Engineer: The target is a PAS domain-containing protein, possibly just one domain of it: MTDINLKGGKLSIEQLNTIFETIPVEFDFVDENDIIRWSSANRHRLFKRTDADLGKHVLEVHPGHSQNHVKQVLHDMHSGDRDSISIMIKHHGQPVNIAFYALRDDQNKYLGCVEVTQDVSKQQAKGSFWRNIMQVLHKK

The starting nanobody, with residues numbered sequentially, is: DVQLQESGGGLVQAGGSLRLSCAASGSTISKLATGWWRQAPGKEREFVARIYGEDFPYLADSVKGRFTISIDSAENTLALQMNRLKPEDTAVYYCFAASYDEYWGQGTQVTVSS

The predicted pose of the binder on its target:
């Protein structure tokens, strides 16, 4: 197996694939040409993706009325006016966070955008509890 | 397979205009992410403009307001209208298209004299 050298260490391709299969966070990556290049192969996905989506423009998979919002987010990320955006939605009664992050190299060159999707019901419960404790302990 | 052929390059005086064209075969150009890149001698290839469909263009800051990118679906061509040309626009201009694979034209020389 070929090792991949990353900032922060080395991983085998098998280890890298297994990380994304295992964690309860979904990733969808579009490159600097707005082409879908990769989606995490999570064992249990909230939003299903298939290999048939690879090579499609991201607007092709966002038809209809939402397309204008996606166009604006993409434009702002390409121009540098936006580095991220997130929204909270309900999906089958659960709070789901959907966040988009512009990816930039050390010269601030746009490398693409990653969509990060997560069911945050456990995090909301834990976050409220720990936020209250941390506010008592840390005055912020 | 997608094949791309550029045309319309040449020599022009500063302040002048050129229109580059890129004919596509093997696929419908409006279904691809398409655009133009350029490379000056001794420099890295740099982004100029891209378009998807007919209504989602984006241009690099260095050419915004001077260049316009468009698709002619009937002719299956991509165009770059270059106005108010400057000597620093001198480069080989490459047509680019992307879907699952990435495709490049052979390039067309644009030379802007002062």
């Amino acid at each position: 197996m070929t090792d991949i050298n990353l900032k922060g260490g080395k991983l085998s391709i098998e280890q890298l694939n297994t990380i994304f299969e295992t964690i309860p966070v979904e990733f969808d990556f579009v490159d600097e040409n707005d082409i879908i290049r990769w989606s995490s192969a999570n064992r249990h996905r909230l939003f299903k993706r298939t290999d048939a989506d690879l090579g499609k423009h991201v607007l092709e998979v966002h038809p209809g009325h939402s397309q204008n919002h996606v166009k604006q987010v993409l434009h702002d990320m390409h121009s540098g006016d936006r580095d991220s955006i997130s929204i909270m939605i309900k999906h089958h009664g659960q709070p789901v966070n959907i966040a988009f992050y512009a990816l930039r190299d050390d010269q601030n060159k746009y490398l693409g955008c990653v969509e990060v999707t997560q069911d945050v019901s456990k995090q909301q419960a834990k976050g409220s509890f720990w936020r209250n404790i941390m506010q008592v302990l840390h005055k912020k | 397979d997608v094949q791309l052929q550029e045309s319309g390059g040449g020599l022009v005086q500063a302040g002048g205009s050129l229109r580059l064209s890129c004919a596509a075969s093997g696929s419908t150009i409006s279904k691809l992410a398409t655009g133009w890149w350029r490379q000056a001698p001794g420099k890295e290839r740099e982004f100029v403009a891209r378009i998807y469909g007919e209504d989602f263009p984006y241009l690099a800051d260095s050419v915004k307001g001077r260049f316009t990118i468009s698709i002619d679906s009937a002719e299956n061509t991509l165009a770059l209208q270059m106005n108010r040309l400057k000597p620093e626009d001198t480069a080989v201009y490459y047509c680019f298209a992307a879907s699952y694979d990435e495709y490049w034209g052979q390039g067309t020389q644009v030379t802007v004299s002062s």

Analyst: All structures and binding changes here come from computer prediction, with nothing measured in a lab.

Engineer: The first candidate puts threonine in place of Ser99 in the binder's CDR3, where the backbone hydrogen-bonds to the target's Arg37. Is that beneficial, detrimental or neutral?

Analyst: Strongly detrimental, by prediction. No reliable binding arrangement emerges. Threonine branches right beside the backbone, so it may crowd this spot or shift the loop away from Arg37. The starting design remains the parent, the best so far on which substitutions are made.

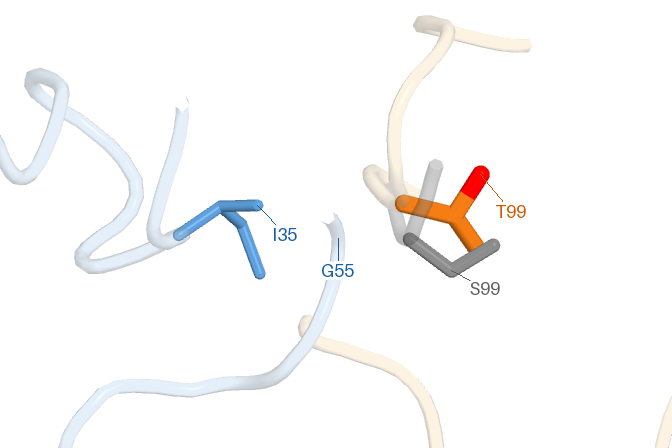
Threonine in place of Ser99 near the target's Ile35 and Gly55, with the old side chain gray, the new one orange and target residues blue. Only one of the repeated predictions is pictured each time, with dashes for its possible hydrogen bonds; only those that persist from model to model count as bonds in the text.

Engineer: Tyr58 in the binder's CDR2 rests against His75 and His78 on a target helix. With alanine in its place, is the target held more firmly?

Analyst: No, much less firmly in the prediction, and the complex becomes uncertain. A methyl group probably cannot cover the histidines as a ring does. Tyrosine stays.

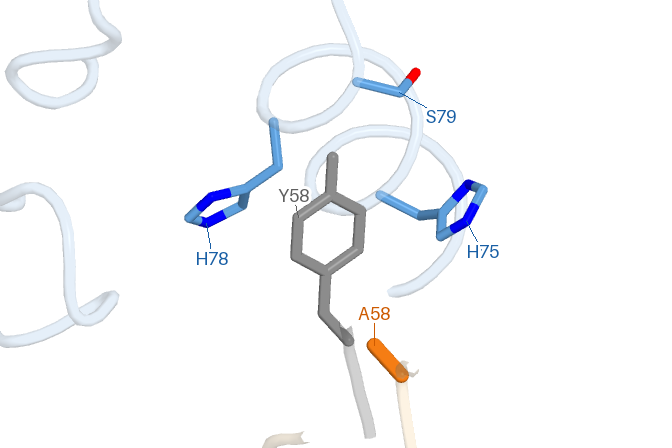
Alanine in place of Tyr58, with the target's His75, His78 and Ser79.

Engineer: Phe96 in CDR3 lies against the target's Asn33. What is the expected outcome of isoleucine in its place?

Analyst: Binding is likely to be greatly impaired, and no dependable placement is found. Both residues are hydrophobic, so shape may be the issue: a flat ring can lie along an asparagine's amide in a way a branched chain cannot. The parent is unchanged.

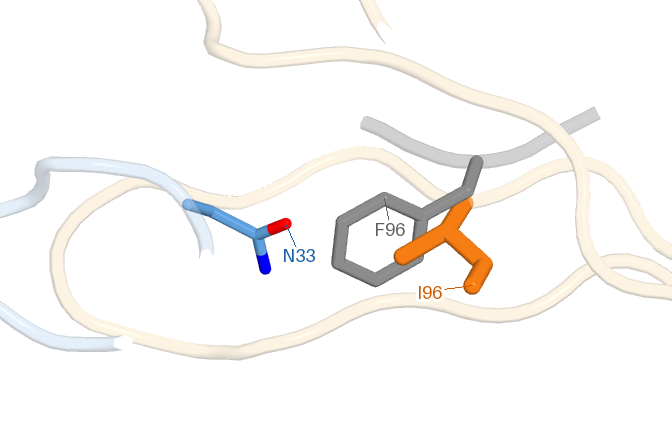
Isoleucine in place of Phe96, with the target's Asn33.

Engineer: Arg50 in CDR2 forms a salt bridge with the target's Asp34, and both touches and hydrogen-bonds to His78. Would you class lysine in its place as affinity-enhancing, affinity-reducing or neutral?

Analyst: Affinity-enhancing, as modelled. Lysine keeps those contacts and adds a hydrogen bond to the backbone of the target's Glu32. Its compact charged tip may suit this acidic stretch better than arginine's broad one. This candidate becomes the parent.

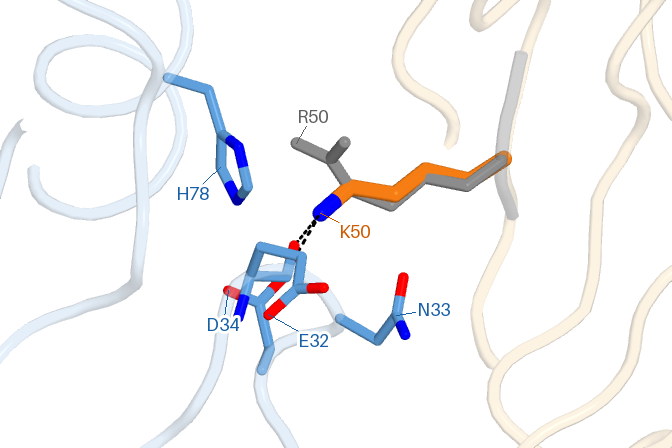
Lysine in place of Arg50, with the target's Glu32, Asn33, Asp34 and His78.

Engineer: Next come serine in place of Asp55 in CDR2 and phenylalanine in place of Asp101 in CDR3. Asp55 has a salt bridge to the target's Lys71, while Asp101 only grazes Arg37. Briefly, what is the effect?

Analyst: The pair is expected to diminish binding sharply, leaving no trustworthy complex. Serine cannot supply the charge that pairs with Lys71, but a bulky ring near Arg37 could also be responsible. Neither is kept.

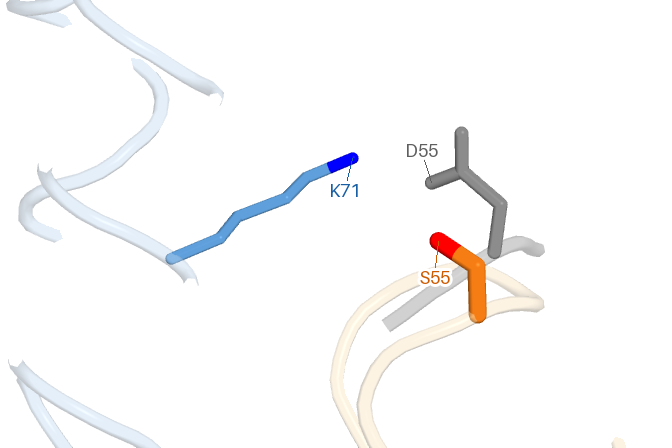
Serine in place of Asp55, with the target's Lys71.

Engineer: How would you label phenylalanine in place of Tyr52 together with asparagine in place of Ser99? Tyr52, in CDR2, sits against the target's His57 and Leu59, and Ser99 has its backbone bond to Arg37.

Analyst: The prediction is detrimental. Phe52 keeps the old contacts and also reaches the target's Glu60, while Asn99 keeps the backbone bond. The contacts don't explain the decline, and this candidate cannot separate the substitutions. Both are dropped.

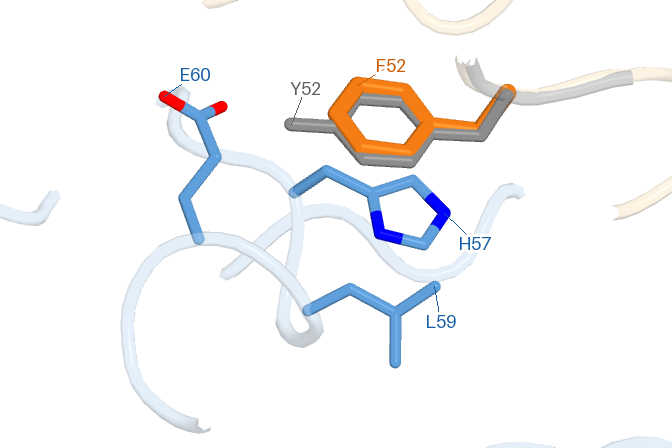
Phenylalanine in place of Tyr52, with the target's His57, Leu59 and Glu60.

Engineer: Does threonine in place of Tyr52, giving up the ring against His57 and Leu59, hold the target more firmly than the parent does?

Analyst: No, far less firmly by computation, with no convincing fit. Threonine is probably too short to cover that histidine and leucine. The parent stands.

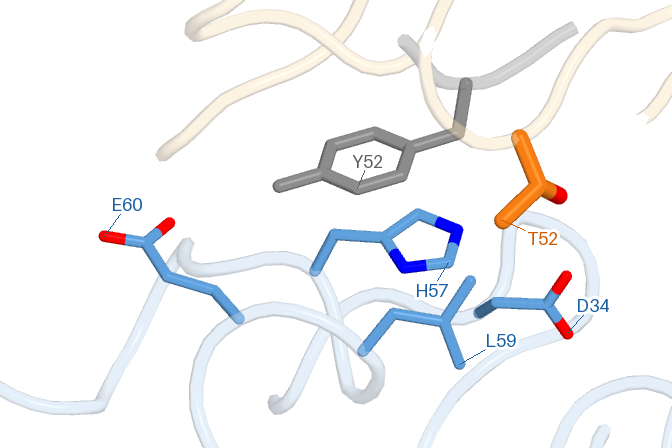
Threonine in place of Tyr52, laid onto the earlier design's pose, with the target's Asp34, His57, Leu59 and Glu60.

Engineer: What should I expect from glutamate in place of Asp55, the binder's salt-bridge partner for Lys71?

Analyst: Binding is likely impaired relative to the parent. Glu55 makes only glancing contact with Lys71. The charge is the same, so the extra methylene presumably carries the carboxylate out of position. Aspartate is retained.

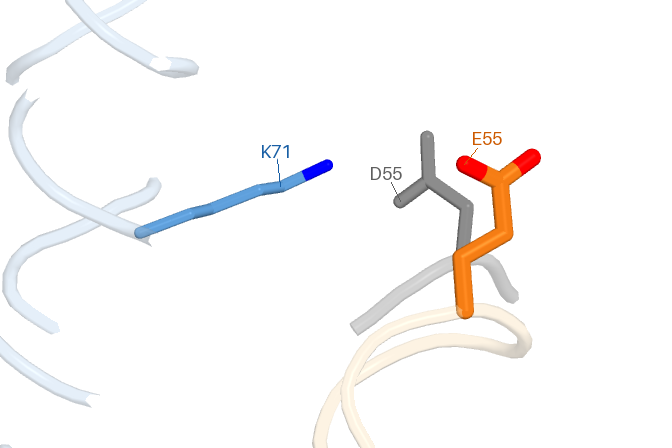
Glutamate in place of Asp55, with the target's Lys71.

Engineer: How do you classify serine in place of Tyr52, at the contact with His57 and Leu59?

Analyst: It is predicted to be strongly affinity-reducing, and the binder finds no settled position. As with threonine, a hydroxyl on a short side chain seems no replacement for the ring. Tyr52 stays.

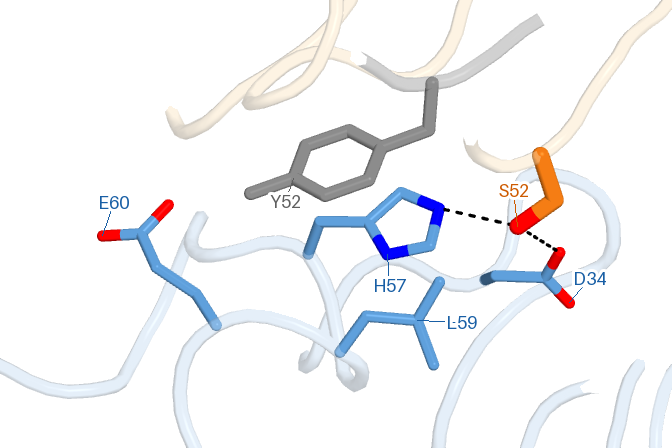
Serine in place of Tyr52, with the target's Asp34, His57, Leu59 and Glu60.

Engineer: Now take isoleucine in place of Pro57 in CDR2, with lysine in place of Glu102 in CDR3. Pro57 has no consistent target contact, and Glu102 sits near the target's Asp31, which shares its charge. What is the short answer?

Analyst: They are expected to enhance binding. Lys102 forms a salt bridge with the target's Glu32, and Ile57 just brushes His75. The binder's Ala33 and Ala98 now touch the target's Asn33, and its Tyr100 gains a hydrogen bond to the backbone of Arg37. Lost are the Lys50 salt bridge to Asp34, the Ser99 bond to Arg37, and a hydrogen bond from Tyr58 to the backbone of the target's Ser79.

Turning repulsion into attraction is a plausible cause, but removing proline may also reshape CDR2, so neither can take sole credit. Both go into the new parent.

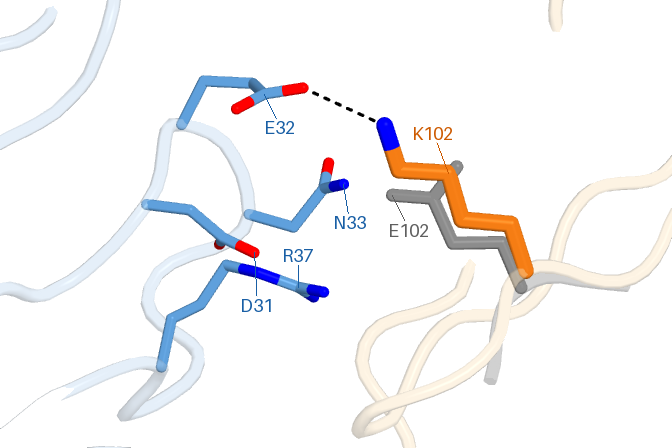
Lysine in place of Glu102, with the target's Asp31, Glu32, Asn33 and Arg37.

Engineer: Phe56 in CDR2 nestles among the target's His57, Leu59, Lys71 and Leu74. Which label fits leucine in its place?

Analyst: Neutral, according to the prediction. Leu56 keeps Leu59 and Lys71 but loses His57 and Leu74, while the binder's Lys50 picks up a hydrogen bond to Asn33. A smaller hydrophobic side chain appears adequate, though it brings no advantage, so the parent keeps Phe56.

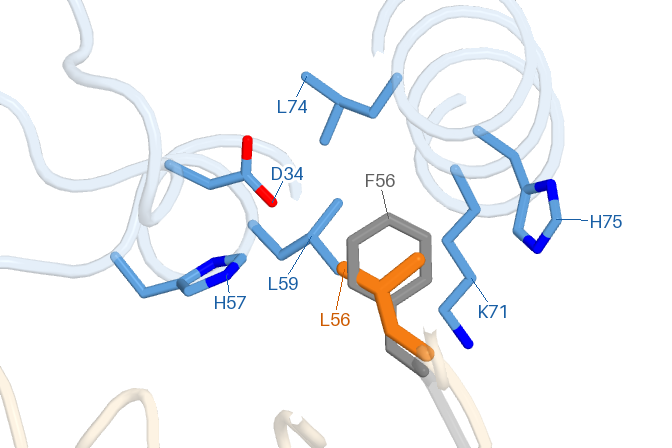
Leucine in place of Phe56, with the target's Asp34, His57, Leu59, Lys71, Leu74 and His75.

Engineer: Tyr100 in CDR3 hydrogen-bonds with the target's Arg37, involving the backbone on each side, and lies against Arg37, Leu54 and Gly55. Is the target bound more firmly with aspartate in its place?

Analyst: No, less firmly as modelled. Asp100 still bonds to Arg37 through its own backbone, and Ser99 regains its bond, but the packing and the bond to the arginine's backbone disappear. A short, charged side chain probably covers this partly nonpolar patch poorly, even with an arginine nearby. It is not adopted.

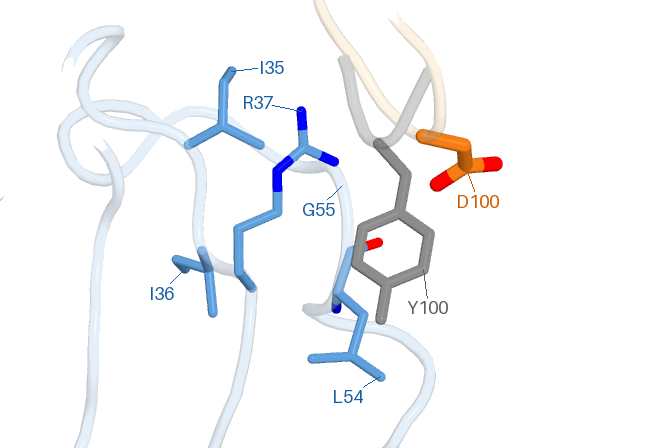
Aspartate in place of Tyr100, with the target's Ile35, Ile36, Arg37, Leu54 and Gly55.

Engineer: And what is the outlook for leucine in place of Tyr100, facing the same Arg37, Leu54 and Gly55?

Analyst: Binding is likely comparable to the parent's. Leu100 also loses the bond to the arginine's backbone, yet it keeps its own backbone bond and all the packing. Set beside aspartate, this suggests that nonpolar bulk matters more than the lost bond or an aromatic ring. Tyr100 remains.

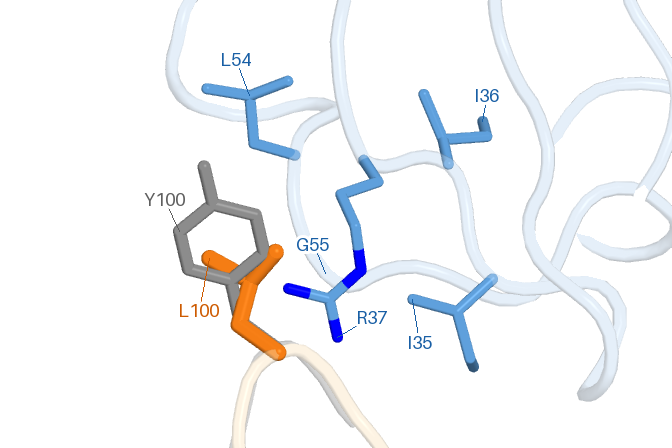
Leucine in place of Tyr100, with the target's Ile35, Ile36, Arg37, Leu54 and Gly55.

Engineer: Which class does phenylalanine in place of Tyr58 fall into? The tyrosine still rests on His75 and His78.

Analyst: Affinity-enhancing, by computation. Phe58 keeps both histidines, and the binder's Phe56 now reaches His75 too. The hydroxyl had already lost any bond it made to Ser79, and removing it may let the rings settle more closely on the helix. This is the new parent.

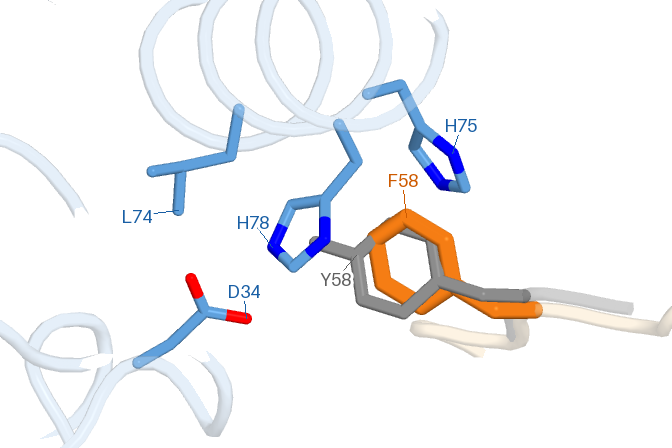
Phenylalanine in place of Tyr58, with the target's Asp34, Leu74, His75 and His78.

Engineer: Consider aspartate in place of Phe58 with glutamate in place of Lys102. The former position touches His75 and His78, and the latter pairs with Glu32. In brief, what happens?

Analyst: They are expected to diminish binding greatly. Asp58 hydrogen-bonds to both histidines but packs only against His78. Glu102 forms a salt bridge with Arg37, yet again sits near Asp31. The Lys50 bridge to Asp34 and the Ser99 bond return, while Ala98 leaves Asn33 and Tyr100 loses its packing on Arg37 and its bond to that residue's backbone.

The new polar contacts apparently cannot offset the missing ring, the renewed repulsion, or both. Neither substitution is carried forward.

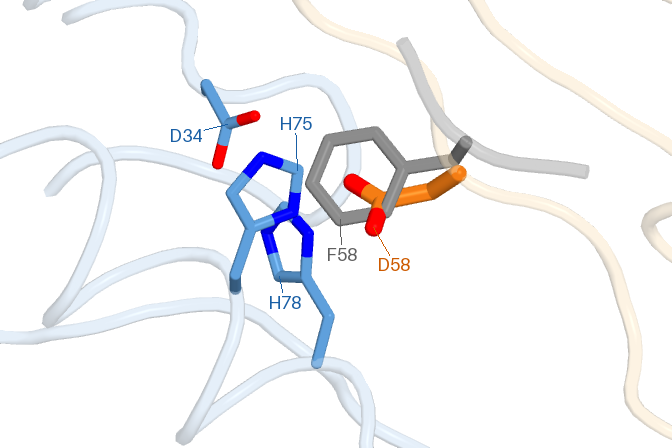
Aspartate in place of Phe58, with the target's Asp34, His75 and His78.

Engineer: What label goes to phenylalanine in place of Tyr52 on its own, against His57 and Leu59?

Analyst: Neutral is the prediction. Phe52 keeps those contacts and adds Glu60, so the hydroxyl looks dispensable. That points toward Asn99 as the trouble in the earlier pairing, although the parent has changed since then. Tyr52 is kept.

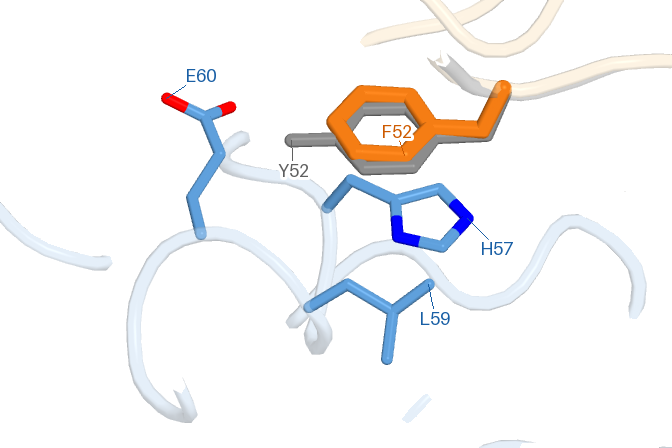
Phenylalanine in place of Tyr52, with the target's His57, Leu59 and Glu60.

Engineer: Which design is best overall?

Analyst: The one carrying Lys50, Ile57, Phe58 and Lys102. It is predicted to bind far better than the starting nanobody, with moderate confidence in the modelled interface. Its sequence is: DVQLQESGGGLVQAGGSLRLSCAASGSTISKLATGWWRQAPGKEREFVAKIYGEDFIFLADSVKGRFTISIDSAENTLALQMNRLKPEDTAVYYCFAASYDKYWGQGTQVTVSS

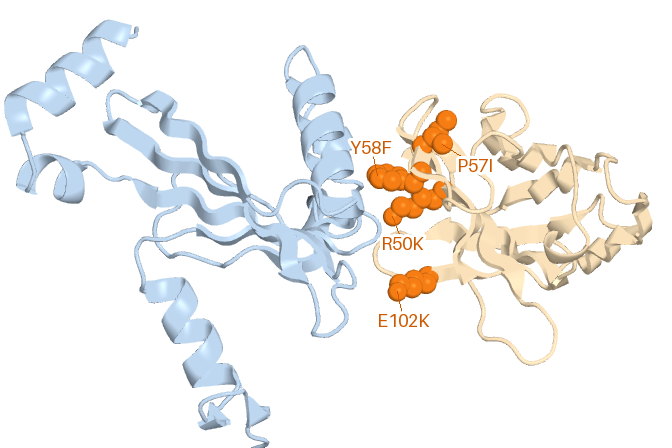
The whole final complex, with the target pale blue, the binder pale orange and the side chains that differ from the start as orange spheres.

Engineer: So what does this target want from a binder?

Analyst: The predictions favor aromatic rings at binder position 52, against the target's His57 and Leu59, and at 58, against His75 and His78, where phenylalanine does best. They also favor phenylalanine at 96, beside Asn33. Positions 56 and 100 appear to need hydrophobic bulk, with leucine serving about as well as a ring.

Around that packing, they favor aspartate at 55 for the target's Lys71, and lysines at 50 and 102 facing the acidic loop around Glu32, although Lys102 helps only in a candidate that also introduces Ile57. The binder's Lys31 in CDR1 pairs with the target's Glu60 as well, but no candidate varies it.

They argue against small side chains at 52 or 58, isoleucine at 96, glutamate at 55, aspartate at 100, and threonine or possibly asparagine at 99. Extra hydrogen bonds and salt bridges are no guarantee of better predicted binding when packing is given up.